# Reviewing a minibinder against a DUF2513 protein

The site on this DUF2513 domain-containing protein from Ligilactobacillus poses a mixed chemical problem. Aromatic and aliphatic side chains lie among carboxylates, amides and open loop backbone, so a binder must cover nonpolar surface without stranding polar groups.

Target sequence: MKLNWDCFYNVLQTIEQHSTTTSNLPFSIFGDLQKEYGKDQVEYCLHQAYEADLLIGDDPFDAQGNFISTSDLSLKGHQFLADQDHNKE

Starting 65-residue minibinder: SEEERIEIQAEVFLKLLERKDSDPDSKYFRRFISMFRRFLKEGGHKYSKKLRELIERVLKLAAEQ

Co-folded model of the target and the binder:
Amino acid sequence: MKLNWDCFYNVLQTIEQHSTTTSNLPFSIFGDLQKEYGKDQVEYCLHQAYEADLLIGDDPFDAQGNFISTSDLSLKGHQFLADQDHNKE
Amino acid sequence: SEEERIEIQAEVFLKLLERKDSDPDSKYFRRFISMFRRFLKEGGHKYSKKLRELIERVLKLAAEQ
Repeated sequence: MKLNWDCFYNVLQTIEQHSTTTSNLPFSIFGDLQKEYGKDQVEYCLHQAYEADLLIGDDPFDAQGNFISTSDLSLKGHQFLADQDHNKE
Repeated sequence: SEEERIEIQAEVFLKLLERKDSDPDSKYFRRFISMFRRFLKEGGHKYSKKLRELIERVLKLAAEQ
């Protein structure tokens, strides 16, 4: 599957907006993205974010590829997003 | 710092482009590629040779889509 970079960026932004001190965010936080990009693209983007070390927790997916949960952004994940919130003119 | 942020962004792009094809029609993809090109043209000499080479590699892979 080809990576949709808009979906990828929006997945990271959605995690940032829902961030907690736990690694227990449900897939439902991506509801609007699922409608726009489809479940498979959202899950692909989430897996790619994990493999790129943008998330602090464990693999969001089990050995069979089923979603478990997602965690907060790592420091790297926050820095990846920083130029898009316009804080750094 | 700006250099550290740009390095992280370039490293992520490199990692993802090396593993999988990406959709070049994405608005976000085009924005970052344009930013990387502008970085090399306007300010790249101010930063490390390592960072410039990283960004050049990202742009090469992006062009090979």

All structures and binding outcomes here come from computation, not experiment. Each mutant edits the incumbent, the best binder so far.

## 1. R5Y and I8W

In the binder's first helix, Arg5 touches target Ala82, and Ile8 lies against target Lys76 and Gln79. Making both aromatic brings a large predicted loss. No reliable binding geometry emerges, perhaps because the rings are too bulky here.

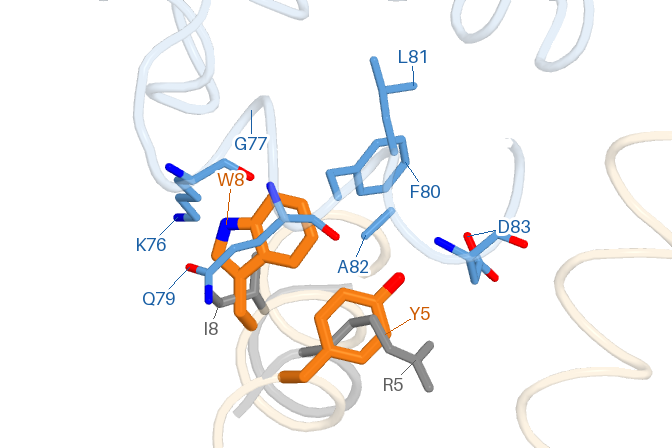
R5Y and I8W overlaid on the starting pose near target Lys76, Gln79 and Ala82, with old side chains gray, new ones orange and target residues blue. Dashes in these pictures mark polar contacts in a single prediction; the text counts only contacts that most of the models share.

## 2. D23E and F29Y

Asp23, in the binder's loop, pairs its backbone with that of target Leu3, while Phe29, in the second helix, touches target Trp5. The edits are predicted to be neutral and are not kept. Both contacts persist, plausibly because one needs only backbone and the other retains a ring.

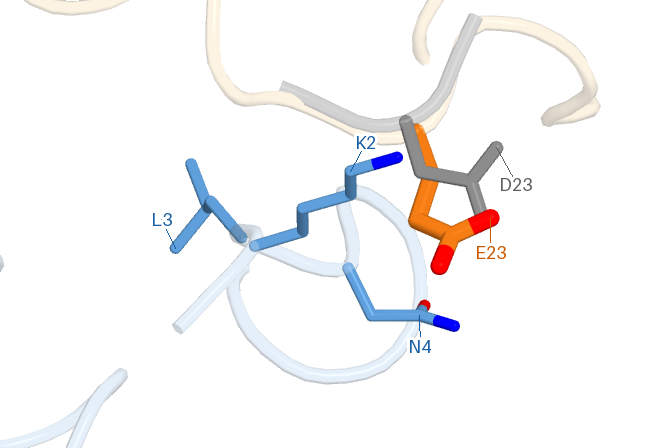
D23E beside target Lys2, Leu3 and Asn4.

## 3. E11L and S22A

Glu11, in the first helix, grazes target Lys76, and loop residue Ser22 hydrogen-bonds to target Trp5. This pair is predicted to be deleterious. Leu11 finds no lasting partner, and Ala22 touches the tryptophan without bonding to it, so the missing hydroxyl may contribute.

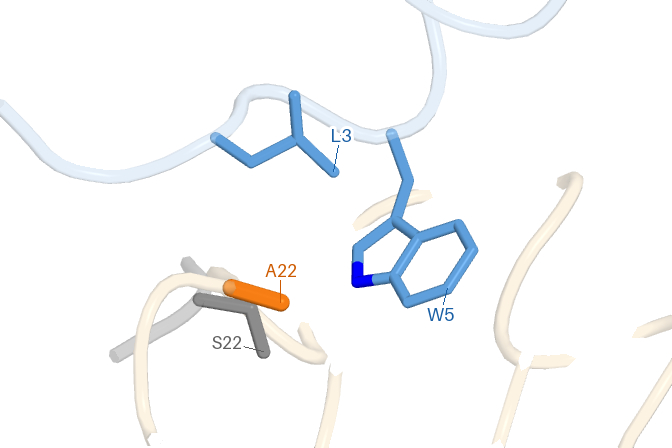
S22A beside target Leu3 and Trp5.

## 4. E11F and L16M

Glu11 sits at the rim, whereas Leu16, on the same helix, nestles among target Leu3, Trp5, Phe8 and Gln48. The result is a predicted loss. Met16 keeps those neighbours and Phe11 makes no stable contact, leaving the cause unclear.

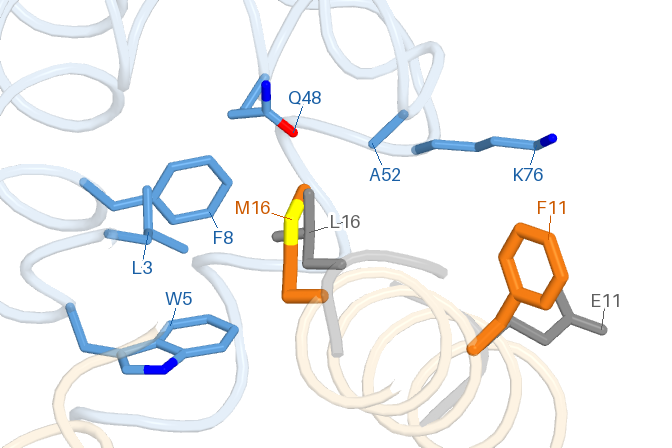
L16M and E11F with target Trp5, Phe8, Gln48 and Lys76.

## 5. D23W and R31Y

Asp23 bonds to target Leu3 through its backbone, and second-helix Arg31 has no consistent partner. A large predicted loss follows, with no dependable placement of the binder. Tryptophan may distort a loop that accepts glutamate, but either edit could be responsible.

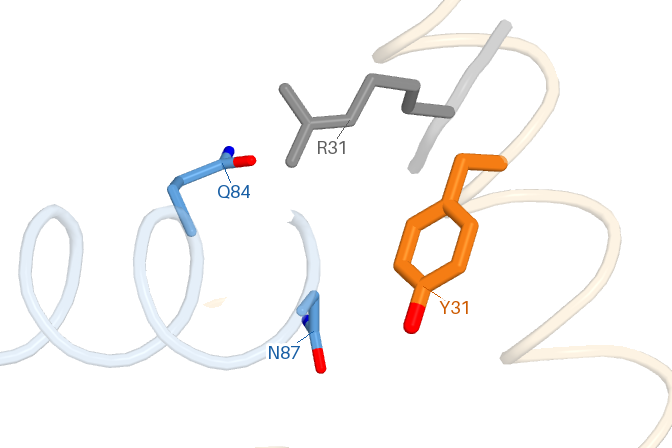
R31Y near target Gln84 and Asn87.

## 6. Q9I and S26T

Gln9, in the first helix, touches target Phe80 and bonds to its backbone. Loop residue Ser26 touches target Trp5 and hydrogen-bonds to target Asp6. The mutant gives a large predicted gain and becomes the incumbent.

Ile9 rests on target Phe80 and Thr26 on target Asn4 and Asp6, without the old hydrogen bonds. Binder Arg5 gains a bond to the backbone of target Gln79 and a salt bridge to target Asp85. Better nonpolar packing may outweigh the lost bonds, though neither edit can be credited alone.

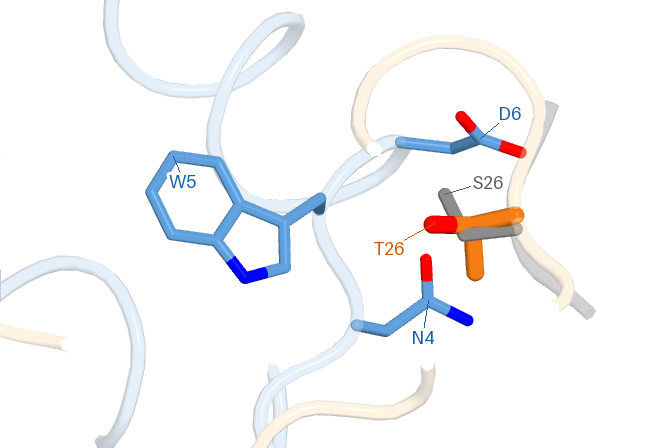
S26T beside target Asn4, Trp5 and Asp6.

## 7. L16F and Y28M

Leu16 now contacts target Leu3, Trp5, Phe8, Gln48 and Ala52, while second-helix Tyr28 lies against target Asp6 and Tyr9. The edits are predicted to be deleterious. Met28 keeps its partners and adds target Trp5, but Phe16 loses target Phe8 and Ala52, suggesting that a flat ring fits this hollow less well than leucine.

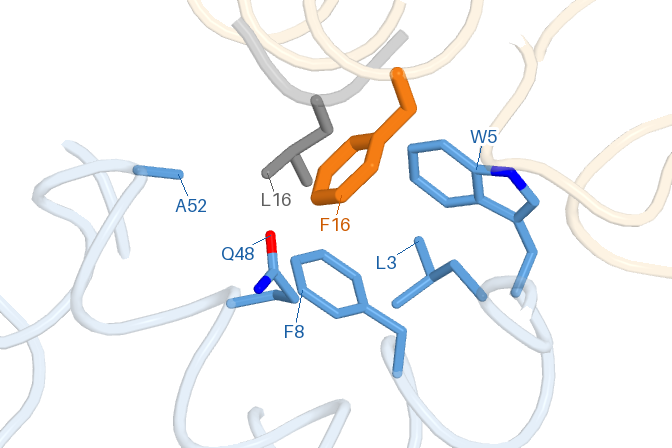
L16F among target Leu3, Trp5, Phe8, Gln48 and Ala52.

## 8. R5S and F13M

Arg5 engages target Gln79, Ala82 and Asp85, and Phe13, further along the first helix, touches target Trp5. A predicted gain makes this mutant the incumbent, with Q9I and S26T retained.

Ser5 only brushes target Gln79, but Met13 spans target Trp5 and Phe80, and binder Leu16 also reaches that phenylalanine. Flexible methionine may settle between the rings well enough to offset the lost salt bridge, although the edits are not separated.

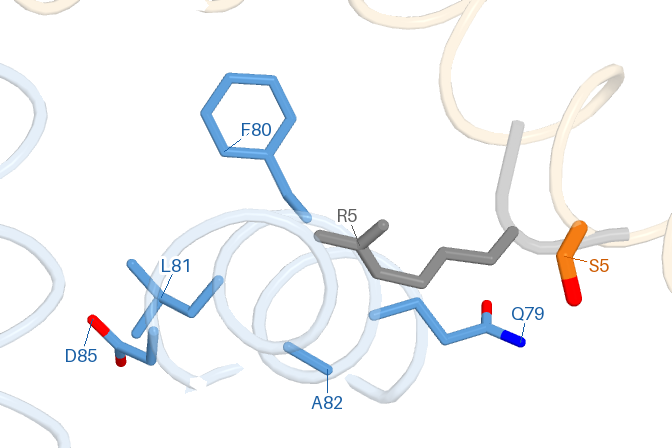
R5S near target Gln79, Ala82 and Asp85.

## 9. F29M and F32L

On the second helix, Phe29 touches target Trp5, and Phe32 covers target Trp5, Tyr9, Phe80 and Gln84. Removing both rings produces a large predicted loss. Met29 still meets the tryptophan, but Leu32 disengages, probably because it cannot reach across this aromatic patch.

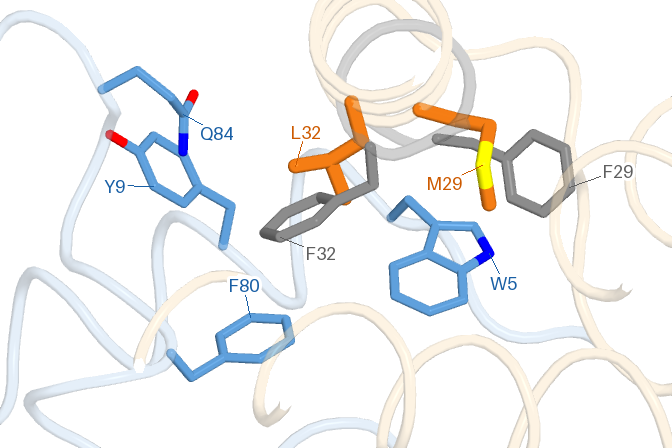
F32L and F29M facing target Trp5, Tyr9, Phe80 and Gln84.

## 10. E2R and Y28G

Glu2, near the binder's amino terminus, has no regular partner, whereas Tyr28 lies across target Trp5, Asp6 and Tyr9. The pair is predicted to be strongly deleterious. Arg2 stays unengaged, and Gly28 keeps only the backbone bond to target Asp6. Lost ring packing is a likely cause, and glycine may also loosen the helix.

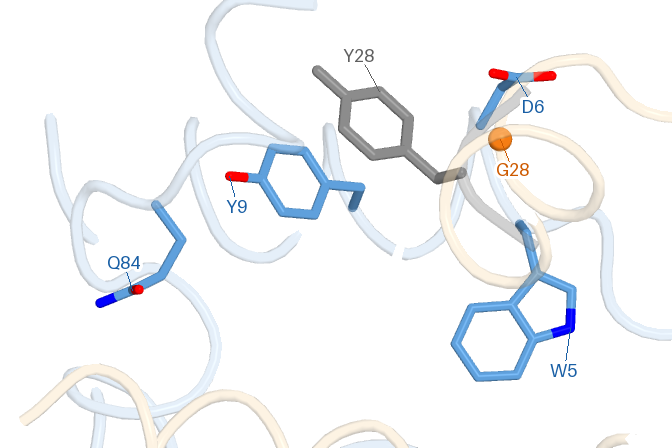
Y28G beside target Trp5, Asp6 and Tyr9.

## 11. I9L and D21Y

Ile9 now touches target Asp83. Loop residue Asp21 contacts and hydrogen-bonds to target Tyr44, and pairs backbones with target Leu3. The outcome is a predicted loss. Leu9 adds target Phe80, while Tyr21 retains only the backbone pairing, so losing the link to the target's tyrosine may be the cost.

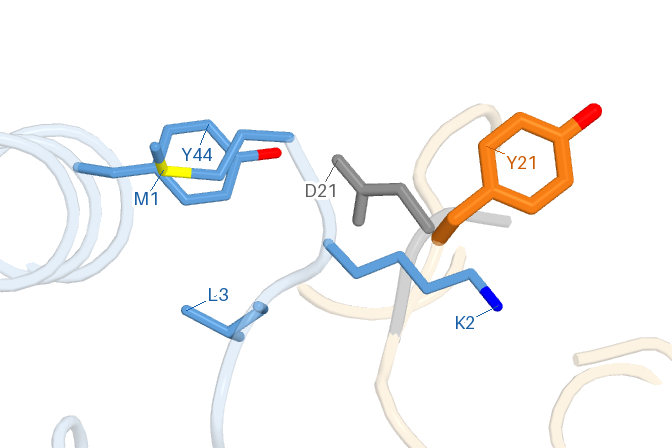
D21Y near target Lys2, Leu3 and Tyr44.

## 12. I9L and F29L

Leucine replaces both Ile9, beside target Asp83, and Phe29, beside target Trp5. The predicted loss is large, and the complex cannot be modelled with confidence. Together with mutant 9, this hints that binder position 29 prefers a ring, although I9L also appears in another loss.

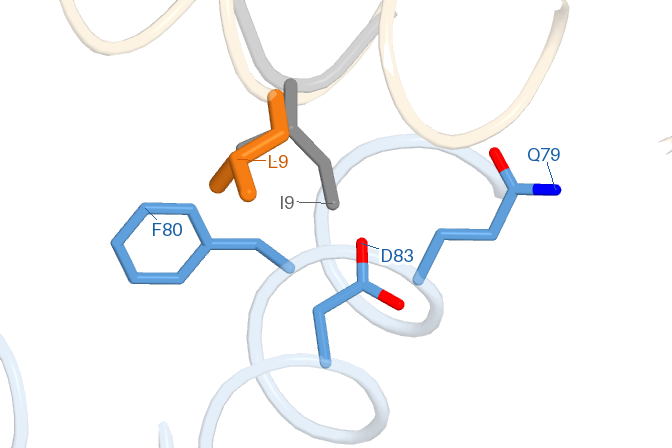
I9L near target Gln79, Phe80 and Asp83.

## 13. D23T and F32T

Asp23 pairs with the backbone of target Leu3, and Phe32 covers the target's aromatic patch. Threonine at both is predicted to be strongly deleterious. The binder's position becomes uncertain; a small polar side chain probably cannot replace the ring, though the loop edit may contribute.

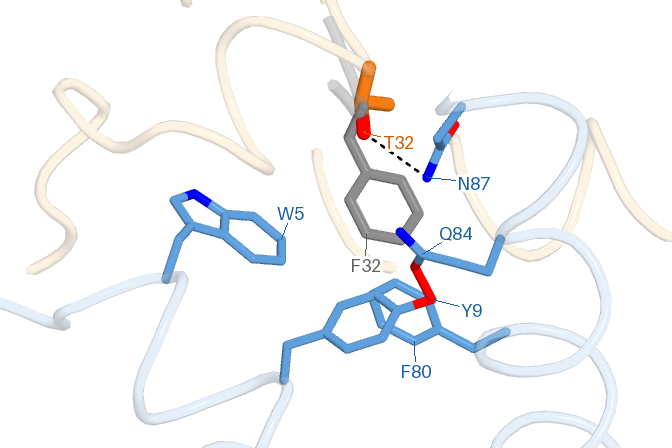
F32T facing target Trp5, Tyr9, Phe80 and Gln84.

## 14. R31G and Q65D

Arg31 skims target Gln84 and Asn87, and the binder's terminal Gln65 makes no sustained contact. The mutant shows a large predicted loss. Neither new residue engages the target, and binder Leu16 loses target Phe8 and Ala52. Contacts at the edited sites explain little, but glycine could destabilize the second helix.

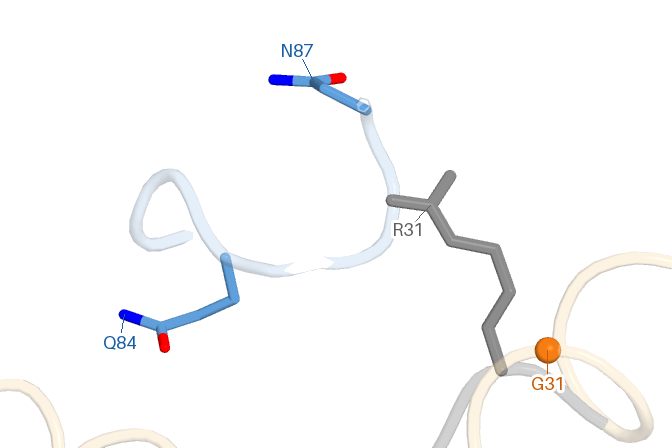
R31G near target Gln84 and Asn87.

## 15. M13R and T26I

Met13 bridges target Trp5 and Phe80, while Thr26 rests on target Asp6. These edits bring a large predicted loss and no trustworthy bound arrangement. Both are plausible mismatches, since one buries a charge in a nonpolar patch and the other sets pure hydrocarbon beside a carboxylate.

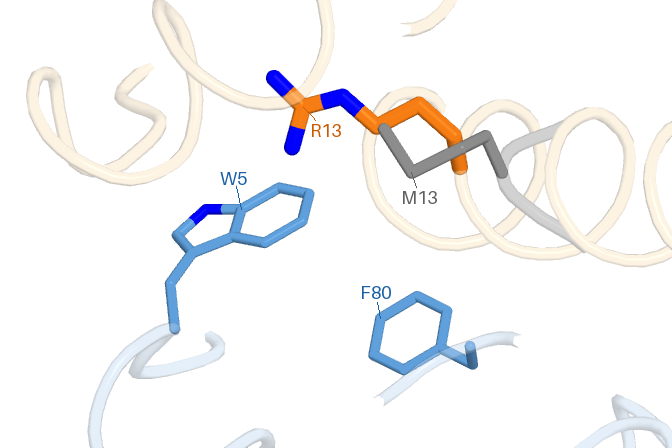
M13R beside target Trp5 and Phe80.

## 16. M13L and R31Q

Met13 again starts against target Trp5 and Phe80, with Arg31 at the rim. The substitutions are predicted to be strongly deleterious. Gln31 still skims target Gln84 and Asn87, but neither Leu13 nor binder Leu16 reaches target Phe80. Hydrophobicity alone seems insufficient at position 13, where methionine's length and flexibility may matter.

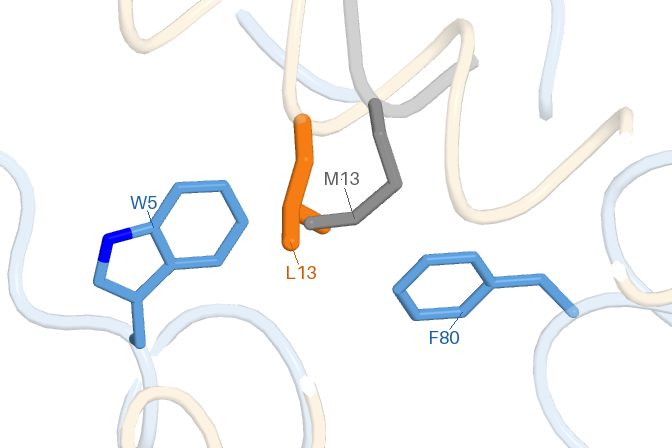
M13L beside target Trp5 and Phe80.

## 17. M13F and D21Y

Met13, spanning the two target rings, reverts to phenylalanine, and Asp21, bonded to target Tyr44, becomes tyrosine. A large predicted loss results. Phe13 touches only target Trp5, and Tyr21 keeps only its backbone bond. The drop exceeds that of mutant 11, which shares D21Y, supporting a preference for Met13 without isolating it.

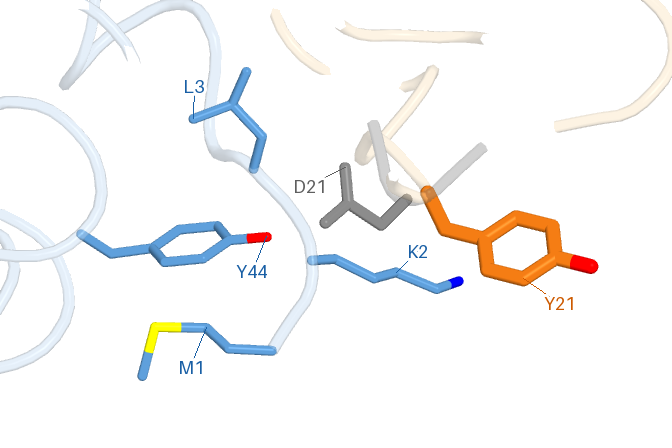
D21Y with target Met1, Lys2, Leu3 and Tyr44.

## 18. R31K and M35Y

On the second helix, Arg31 brushes target Gln84 and Asn87, and Met35 brushes target Asp83 and Gln84. The pair is predicted to be deleterious. Lys31 meets target Lys88, and Tyr35 grazes target Asp83. Binder Met13 loses target Phe80 and binder Phe32 loses target Tyr9, suggesting that rim edits can disturb central packing.

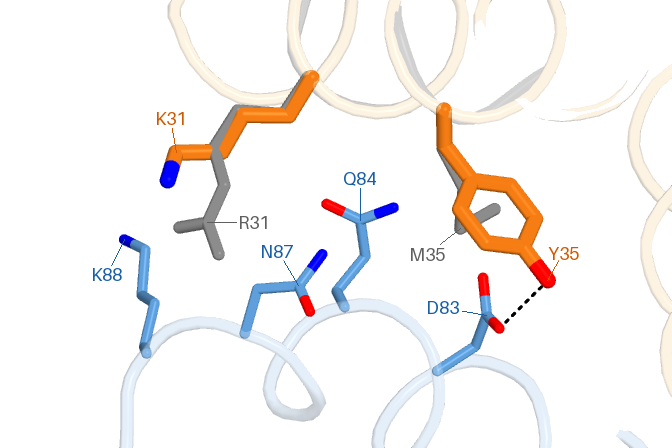
R31K and M35Y near target Asp83, Gln84, Asn87 and Lys88.

## The resulting design and what the target wants

The best design is mutant 8, which carries R5S, Q9I, F13M and S26T. It shows a large predicted gain over the start and has a confidently modelled interface.

Final sequence: SEEESIEIIAEVMLKLLERKDSDPDTKYFRRFISMFRRFLKEGGHKYSKKLRELIERVLKLAAEQ

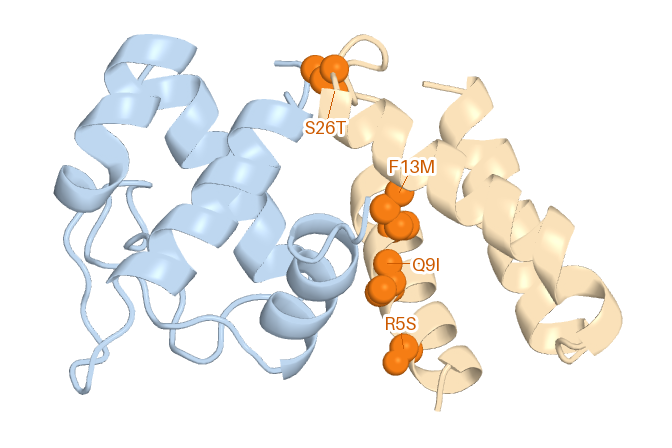
The final complex, with the target pale blue, the binder pale orange and the side chains changed by R5S, Q9I, F13M and S26T as orange spheres.

The predictions favor close nonpolar coverage of target Trp5 and Phe80. The binder's first helix supplies aliphatic side chains: Val12, flexible Met13 and branched Leu16, with Ile8 and Ile9 alongside. Its second helix supplies the rings of Tyr28, Phe29 and Phe32, which all meet target Trp5.

In the binder's loop, the models favor compact polar residues: Asp21 bonding to target Tyr44, Ser22 bonding to target Trp5, and Thr26 against target Asp6. Backbone bonds join binder positions 21 and 23 to target Leu3, and 27 and 28 to target Asp6. A salt bridge from binder position 5 appears dispensable.

Because the edits come in pairs, preferences at single positions remain inferences. Within that limit, the predictions argue against giving the binder large aromatics at both 5 and 8, placing a charge at 13, replacing Leu16, removing the second helix's rings or putting glycine in that helix. Even peripheral Arg31 deserves care, since every mutant that replaces it shows a predicted loss.